Swapping antibody residues against bacterial thioredoxin

The surface this antibody covers on bacterial thioredoxin consists of a short helix near the start of the chain, part of a later helix, and a neighbouring turn and strand. It mixes charged side chains with hydrophobic ones.

The target sequence: MHNVKNKAIILTNENFNHRVLENVLPVMVLFSASWSGSSDIMTPIIEQLALEFSSKLAFAKIDADKYGEISVKLGIDSVPTLLFFKNGRVVDRLTGVISKGKLGEKLKSLLEH

The starting antibody Fv: VH: EVQLQQSGAELVRPGALVKLSCKASGFSFDLPKFHWVKQRPEQGLELIGWIHTDIGWTIYDPKFQDKASITADTSSNTAYLQLSSLTSEDTAVYYCARGGPGGMKYWGQGTTLTVSS VL: DIKMTQSPSSMSASLGESVTITCKASRDIDDGLSWYQQKPWKSPKTLIYYADNLMDGVPSRFSGSGSGQDYSLTISSLESDDTATYYCLQHYLTPATFGSGTKLELK

Computed backbone of the complex, before any changes:
């Protein structure tokens, strides 16, 4: 399948529908901001997990400030925030920094169901 | 079984307003987007817009921004297309579509709208 | 907006032949393209999503290819049931855009 890469997909207003809502794979979306060091920490973590889950999960990130309309519609109050989408629906939400190990276990659990 | 059931044919006068409906059944864990598509023979298929009912997004092609209004009733799993200031150019078959990869695997049967003086 | 240029607008072909229909997008759409078949008086049917992924139940003689701005639908071993109009749809960038359609008739 196309877009099975070890880099997170960079989201904008224009491609959010295609890359997230219409994706056949579940998608983990990192909401970040340029002013947030803790959200910067999350980028390499999700990219490492993208390798481990490459055929089962897509990974993406979006600047929450630049795309504030999307952030408001999805209830993003802080960064970093991770949203897990399955079939275009939000099925889980995690706020704050989380370790690779803990996030990996969370993803295994979410993908089993 | 997955199904999109559209409202019946409409014959209306120019300048009128019409509201078409599309009721979904069997779509439990799919992308909750209803798409509306217009078809005149010479223009082929044209996307009017869509509504994502879970997150409240409604998107229109700019051509239809001042013509169409898309709404939904989540309790009845029904989407609506309202067309205003009708002219002969609005005479067409209108389809709704939803589900599957890309969000448009399943299509309703179409509703014929005829605008005649 | 993204403009989709679909060609040819119509074609005739014989049973057993292969045909190719093309769509060119005005900018890179990163495989966000689907192909639809519409038979006379019927609703469209999805054949292919994400450029080259065949929908369940669609015969393998249908195939999609391409990337970037240039995409193709190929129908091999044509059968009489393939008489239809074929449309591409880019759904990578909002708003999504259909191609103008290709009417295929069997001789």
């Amino acid at each position: 399948m196309h877009n099975v890469k070890n880099k997170a997909i960079i989201l904008t207003n224009e491609n959010f529908n295609h890359r997230v809502l219409e994706n056949v794979l579940p998608v983990m979306v990192l909401f970040s901001a340029s002013w947030s060091g803790s959200s910067d920490i999350m980028t390499p973590i999700i990219e490492q997990l993208a390798l481990e889950f490459s055929s089962k999960l897509a990974f993406a990130k979006i600047d929450a400030d630049k795309y504030g309309e999307i952030s408001v519609k999805l209830g993003i109050d802080s960064v970093p925030t991770l949203l897990f989408f399955k079939n275009g629906r939000v099925v889980d939400r995690l706020t704050g920094v989380i370790s690779k190990g803990k996030l990996g276990e969370k993803l295994k659990s979410l993908l089993e169901h | 079984e997955v199904q999109l059931q559209q409202s019946g044919a409409e014959l209306v006068r120019p300048g009128a307003l019409v509201k078409l409906s599309c009721k979904a059944s069997g779509f439990s864990f799919d992308l909750p987007k209803f798409h509306w598509v217009k078809q005149r023979p010479e223009q082929g298929l044209e996307l009017i817009g869509w509504i994502h009912t879970d997150i409240g997004w409604t998107i229109y092609d700019p051509k239809f921004q001042d013509k169409a209004s898309i709404t939904a009733d989540t309790s009845s799993n029904t989407a609506y297309l309202q067309l205003s200031s009708l002219t002969s150019e609005d005479t067409a078959v209108y389809y709704c579509a939803r589900g599957g990869p890309g969000g448009m695997k399943y299509w309703g049967q179409g509703t014929t709208l005829t605008v005649s003086s | 907006d993204i403009k989709m240029t679909q060609s040819p607008s119509s074609m005739s072909a014989s049973l057993g032949e292969s045909v190719t229909i093309t769509c060119k997008a005005s900018r890179d759409i990163d495989d966000g393209l689907s192909w639809y078949q519409q038979k006379p008086w019927k609703s469209p049917k999805t054949l292919i999503y994400y450029a080259d992924n065949l929908m369940d139940g669609v015969p393998s003689r249908f195939s999609g290819s391409g990337s970037g701005q240039d995409y193709s639908l190929t129908i091999s071993s044509l059968e009489s049931d393939d008489t239809a109009t074929y449309y591409c749809l880019q759904h990578y960038l909002t708003p999504a855009t259909f191609g103008s359609g290709t009417k295929l008739e069997l001789k």

Every structure and binding outcome here is computed, and none is measured. Numbering runs sequentially along each chain, without a standard antibody scheme. Antibody residues are marked heavy-chain or light-chain, and the partners they contact belong to the target. Each mutant is built on and compared with the template, the best design so far.

Is light-chain Y92R+T94G an upgrade? In CDR-L3, Tyr92 rests against the target's His18, while Thr94 grazes Glu14 and Asn17.

Prediction: No, a large downgrade. No reliable bound arrangement emerges. Arginine may be repelled by the target's Arg19, and glycine may loosen the loop, but their effects cannot be separated.

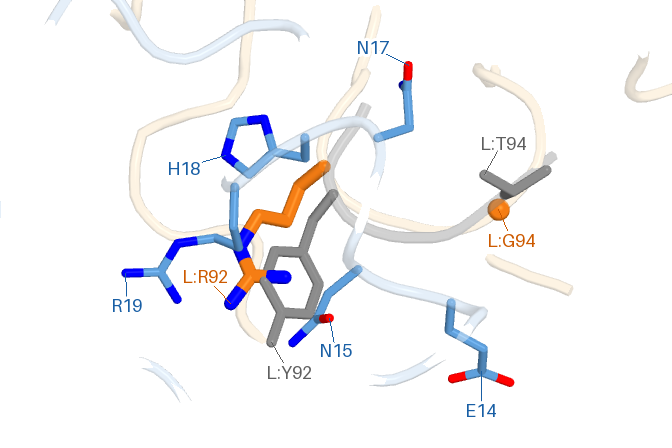
Light-chain Y92R+T94G near target Glu14, His18 and Arg19, with old side chains gray, new ones orange and target residues blue. In every panel, a dashed line is a polar contact in that particular model; the discussion ignores those that don't recur across predictions.

Does heavy-chain I55F damage binding? Ile55, in CDR-H2, leans on the target's Leu74.

Prediction: It doesn't; binding improves. Phenylalanine keeps Leu74 and also reaches Val90, so the larger ring probably covers this hydrophobic patch better. This mutant becomes the template.

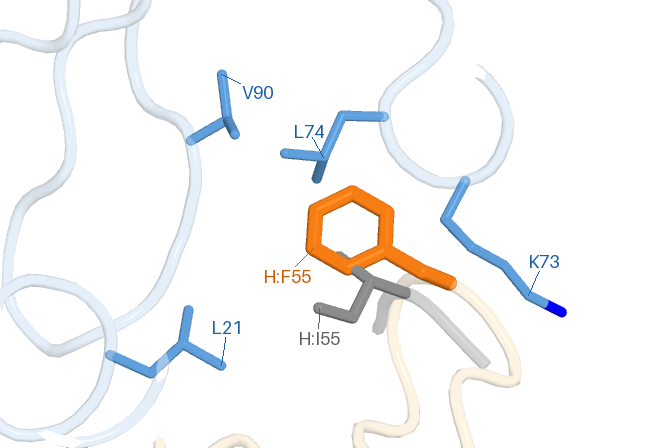
Heavy-chain I55F with target Leu74 and Val90.

Is the effect of light-chain Y92H+T94Y on affinity positive, negative or null? Tyr92 now lies against His18 and Arg19, and Thr94 hydrogen-bonds to the Glu14 backbone through both its own backbone and its hydroxyl.

Prediction: Strongly negative. The modelled complex is too uncertain to read contacts from. Tyrosine may be too bulky to replace threonine, though the histidine could also be responsible.

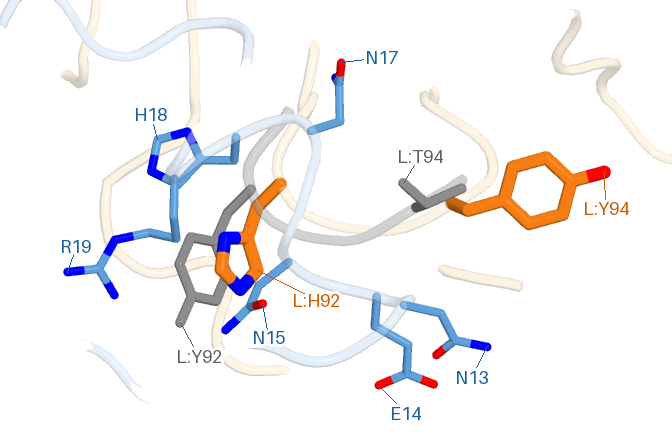
Light-chain Y92H+T94Y with target Glu14, His18 and Arg19.

Which way does affinity move with heavy-chain D30E + light-chain T94L? Asp30, in CDR-H1, only skims Asn87 and Arg89, while Thr94 holds the Glu14 backbone.

Prediction: Downward. Glu30 settles against Asn87, but Leu94 loses threonine's hydrogen bonds and merely brushes Asn13 and Glu14. That loss is a plausible cause, although neither swap is tried alone.

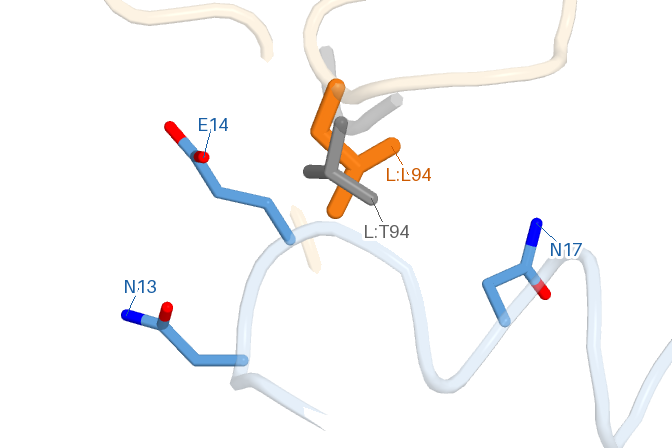
Light-chain T94L with target Asn13, Glu14 and Asn17.

On a budget that covers only improvements, does heavy-chain P32N qualify? Pro32, in CDR-H1, sits against Gly88 and Arg89.

Prediction: It doesn't; binding goes down. Asparagine keeps both contacts and adds a hydrogen bond to the Asn87 backbone, so the contacts don't explain the drop. Proline's rigidity may help shape the loop.

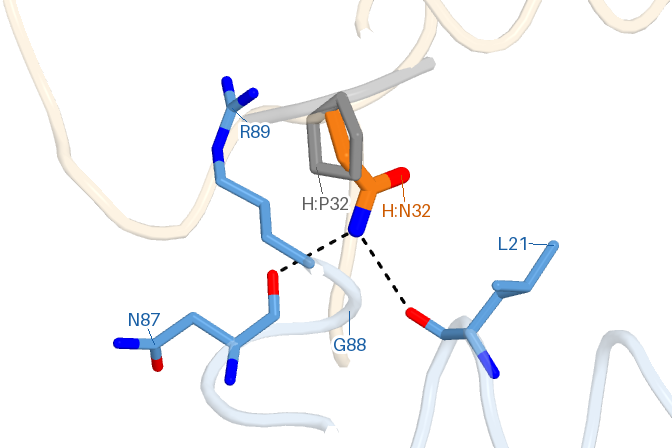
Heavy-chain P32N with target Asn87, Gly88 and Arg89.

Should heavy-chain G102S count as a downgrade? Gly102, in CDR-H3, shares a backbone hydrogen bond with Glu22.

Prediction: Yes, a large one. Serine has no lasting contact with the target, and light-chain Leu93 leaves Asn15. The loop may need glycine's compactness or its unusual backbone angles.

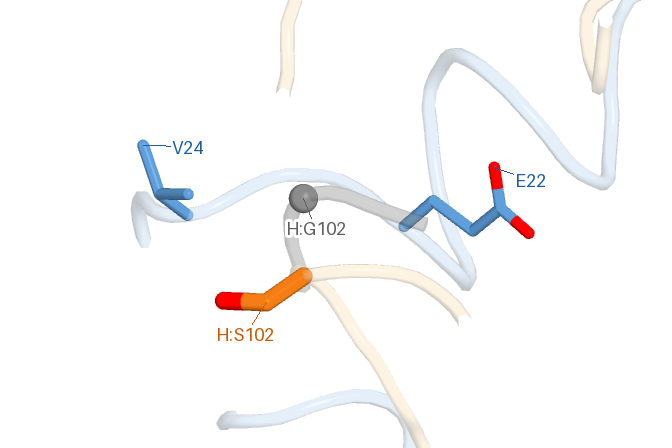
Heavy-chain G102S with target Glu22 and Val24.

Is heavy-chain F29V + light-chain Y92E an upgrade? Phe29, in CDR-H1, has no consistent target contact in the template, and Tyr92 lies against His18 and Arg19.

Prediction: Yes, an upgrade. Glu92 hydrogen-bonds to His18 and forms a salt bridge with Arg19, while Val29 just grazes Arg89. Light-chain Arg27 also pairs with Glu14, though heavy-chain Phe55 loses Val90 and heavy-chain Gly102 loses its bond. Charge matching is an appealing explanation, but neither swap can be credited alone. Both enter the template.

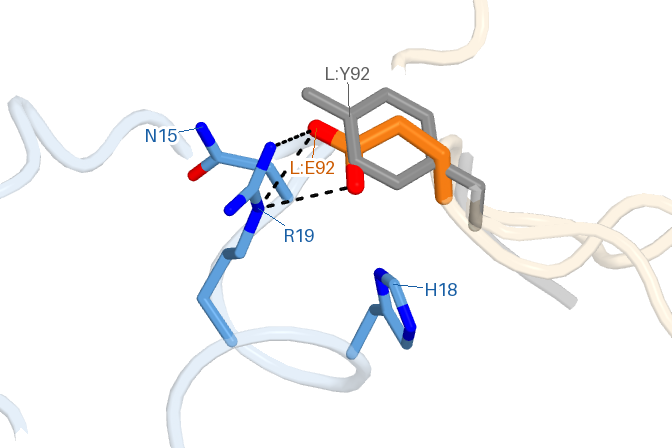
Light-chain Y92E with target His18 and Arg19.

Does heavy-chain K33D damage binding? Lys33, in CDR-H1, hydrogen-bonds to Asn17, lies along Leu21 and makes a salt bridge with Glu22.

Prediction: It does; binding suffers badly. Aspartate keeps none of these contacts, and heavy-chain Trp57 loses Leu21. It is probably too short, and its negative charge is poorly suited to Glu22.

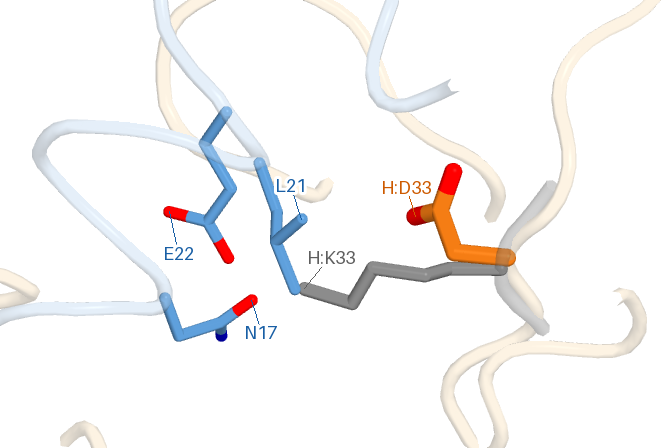
Heavy-chain K33D with target Asn17, Leu21 and Glu22.

Is the effect of light-chain D52N on affinity positive, negative or null? Asp52, in CDR-L2, has only a glancing contact with His2.

Prediction: Null. Asparagine makes no persistent contact, suggesting that charge matters little at this edge of the interface. The template stays.

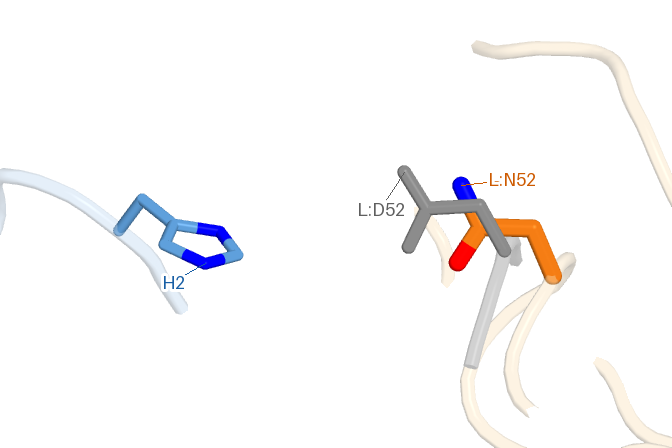
Light-chain D52N with target His2.

Where does affinity go with light-chain T94R? Thr94 nestles against Glu14 and makes two hydrogen bonds to its backbone.

Prediction: Steeply downward. No dependable binding position is found. Arginine might seem a natural partner for glutamate, but threonine's hydrogen bonds are to the backbone, where a long side chain probably cannot stand in for a short hydroxyl-bearing one.

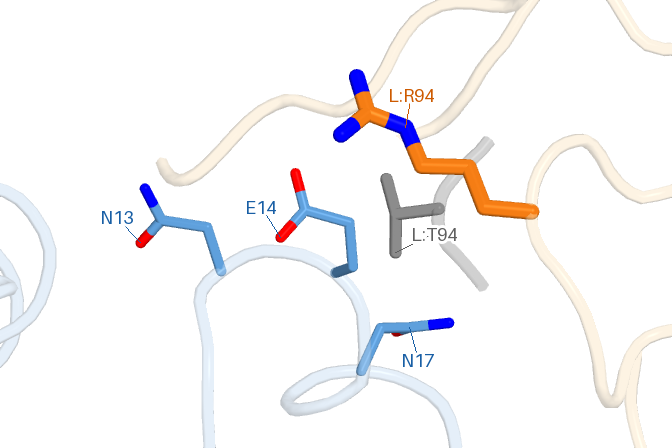
Light-chain T94R with target Asn13, Glu14 and Asn17.

If only gains are worth paying for, does heavy-chain F55S qualify? Phe55 rests on Leu74.

Prediction: It doesn't; binding goes down. Serine loses Leu74 and only brushes Lys73, and a new salt bridge from heavy-chain Asp30 to Arg89 does not compensate. Together with the isoleucine result, this suggests that the patch rewards hydrophobic bulk.

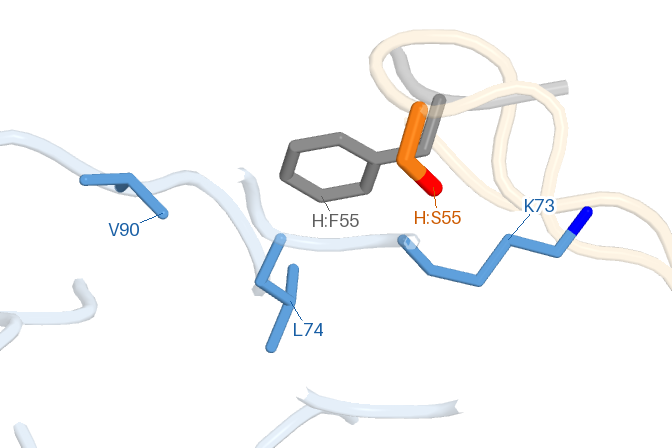
Heavy-chain F55S with target Lys73, Leu74 and Val90.

Is light-chain D30G a step down from the template? This Asp30, in CDR-L1, forms a salt bridge with Arg19.

Prediction: No, a step up. Glycine makes no steady contact, but light-chain Asp31 takes over Arg19 and hydrogen-bonds to His18, while light-chain Glu92 trades its His18 hydrogen bond for packing. Glycine may let the loop present a better-placed acid, or ease crowding among negative charges. This mutant becomes the template.

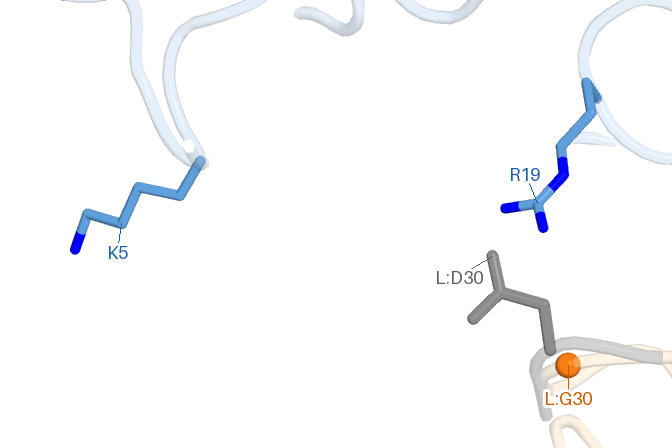
Light-chain D30G with target Lys5 and Arg19.

Is light-chain H91S an upgrade? His91, in CDR-L3, hydrogen-bonds to the target's His18.

Prediction: No, more of a sidegrade. Serine only skims His18 and Glu22, and light-chain Asp31 loses its salt bridge. The contacts don't explain why this costs so little. The template keeps histidine.

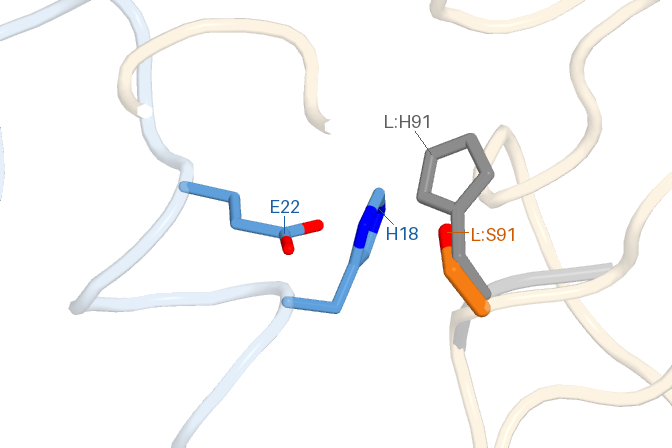
Light-chain H91S with target His18 and Glu22.

Does light-chain T94F harm binding? Thr94 still sits against Glu14 with both hydrogen bonds in place.

Prediction: It does; binding suffers severely. Phenylalanine preserves the packing and the bond between backbones, but cannot make the side-chain hydrogen bond. Every replacement tried here lacks threonine's short, hydroxyl-bearing side chain, which suggests that both size and chemistry matter.

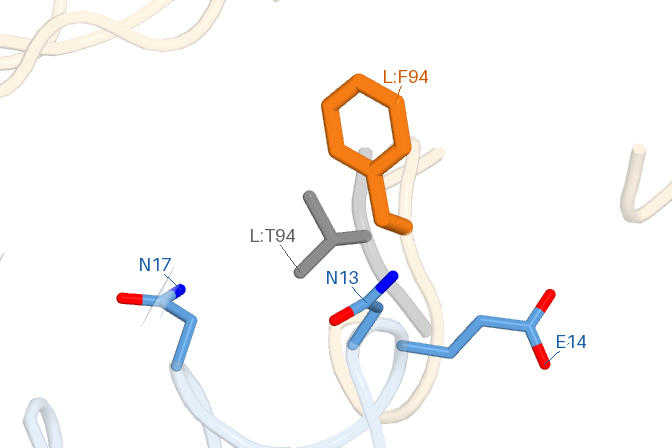
Light-chain T94F with target Asn13, Glu14 and Asn17.

Is the effect of heavy-chain F55S+P101N on affinity positive, negative or null? Phe55 covers Leu74, and Pro101, in CDR-H3, sits on Val24.

Prediction: Strongly negative. Ser55 scarcely reaches Lys73 and Leu74, while Asn101 stays on Val24. F55S was already unfavorable alone. Losing proline's stiffness may add to the cost, but the template has changed since then, so that share is uncertain.

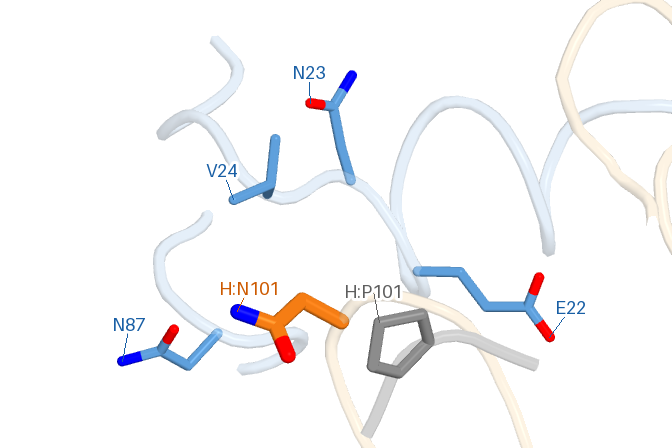
Heavy-chain P101N near target Glu22 and Val24, with the old binder laid onto the new pose.

Which direction does affinity take with heavy-chain H35F? His35, at the end of CDR-H1, makes only faint contact with Glu22.

Prediction: Sharply downward. Phenylalanine's contact is equally faint, but heavy-chain Lys33 loses Leu21 and light-chain Asp31 loses its Arg19 salt bridge. A larger, nonpolar ring may disturb the base of the loops or suit the nearby Glu22 poorly.

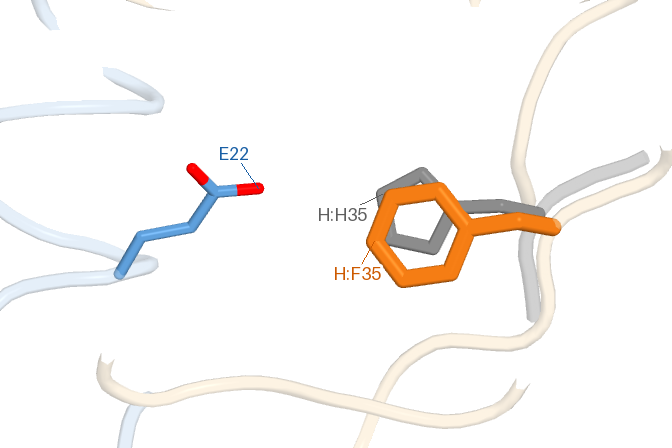
Heavy-chain H35F with target Glu22.

With room only for better binders, does heavy-chain D54Q qualify? Asp54, in CDR-H2, lies against Arg89 and forms a salt bridge with it.

Prediction: It doesn't; binding is flat. Glutamine touches Arg89 and Val90 and hydrogen-bonds to the Val90 backbone, while heavy-chain Asp30 picks up the salt bridge. These gains plausibly balance the loss, and the template stays.

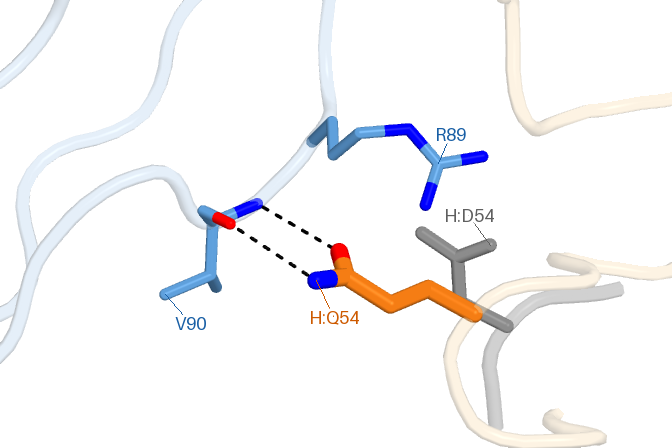
Heavy-chain D54Q with target Arg89 and Val90.

The best design overall carries heavy-chain F29V+I55F and light-chain D30G+Y92E. It is predicted to bind far better than the starting antibody, with a confidently modelled interface.

Its sequence: VH: EVQLQQSGAELVRPGALVKLSCKASGFSVDLPKFHWVKQRPEQGLELIGWIHTDFGWTIYDPKFQDKASITADTSSNTAYLQLSSLTSEDTAVYYCARGGPGGMKYWGQGTTLTVSS VL: DIKMTQSPSSMSASLGESVTITCKASRDIGDGLSWYQQKPWKSPKTLIYYADNLMDGVPSRFSGSGSGQDYSLTISSLESDDTATYYCLQHELTPATFGSGTKLELK

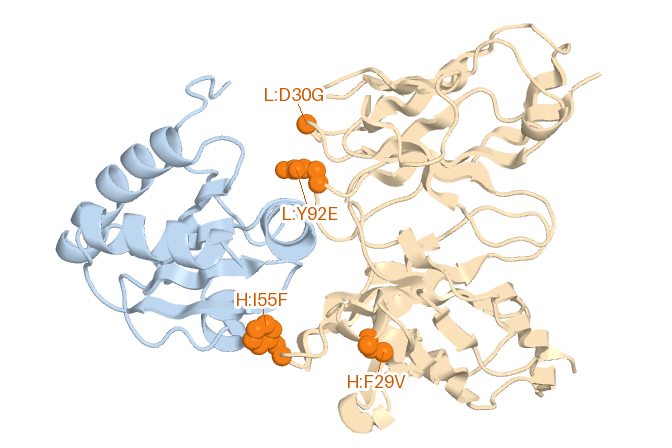
The whole final complex, with the target pale blue, the binder pale orange and side chains that differ from the start shown as orange spheres.

Against this target, the predictions favor a long, positive side chain at heavy-chain 33 for Glu22, threonine at light-chain 94 for the Glu14 backbone, and an aromatic ring at heavy-chain 55 for Leu74. The best model also places light-chain Asp31 and Glu92 against His18 and Arg19. Heavy-chain Trp57 covers Phe16, Leu21, Ile70 and Lys73, supported by heavy-chain Trp50 and His52, while light-chain Tyr50 covers His18 and Val24, although these aromatics are never varied.

The predictions also favor glycine at light-chain 30 and heavy-chain 102, proline at heavy-chain 32 and histidine at heavy-chain 35. Light-chain 52 and 91 and heavy-chain 54 each tolerate the swap tried. They argue against an acid at heavy-chain 33, a small polar residue at heavy-chain 55, and anything bulky at light-chain 94.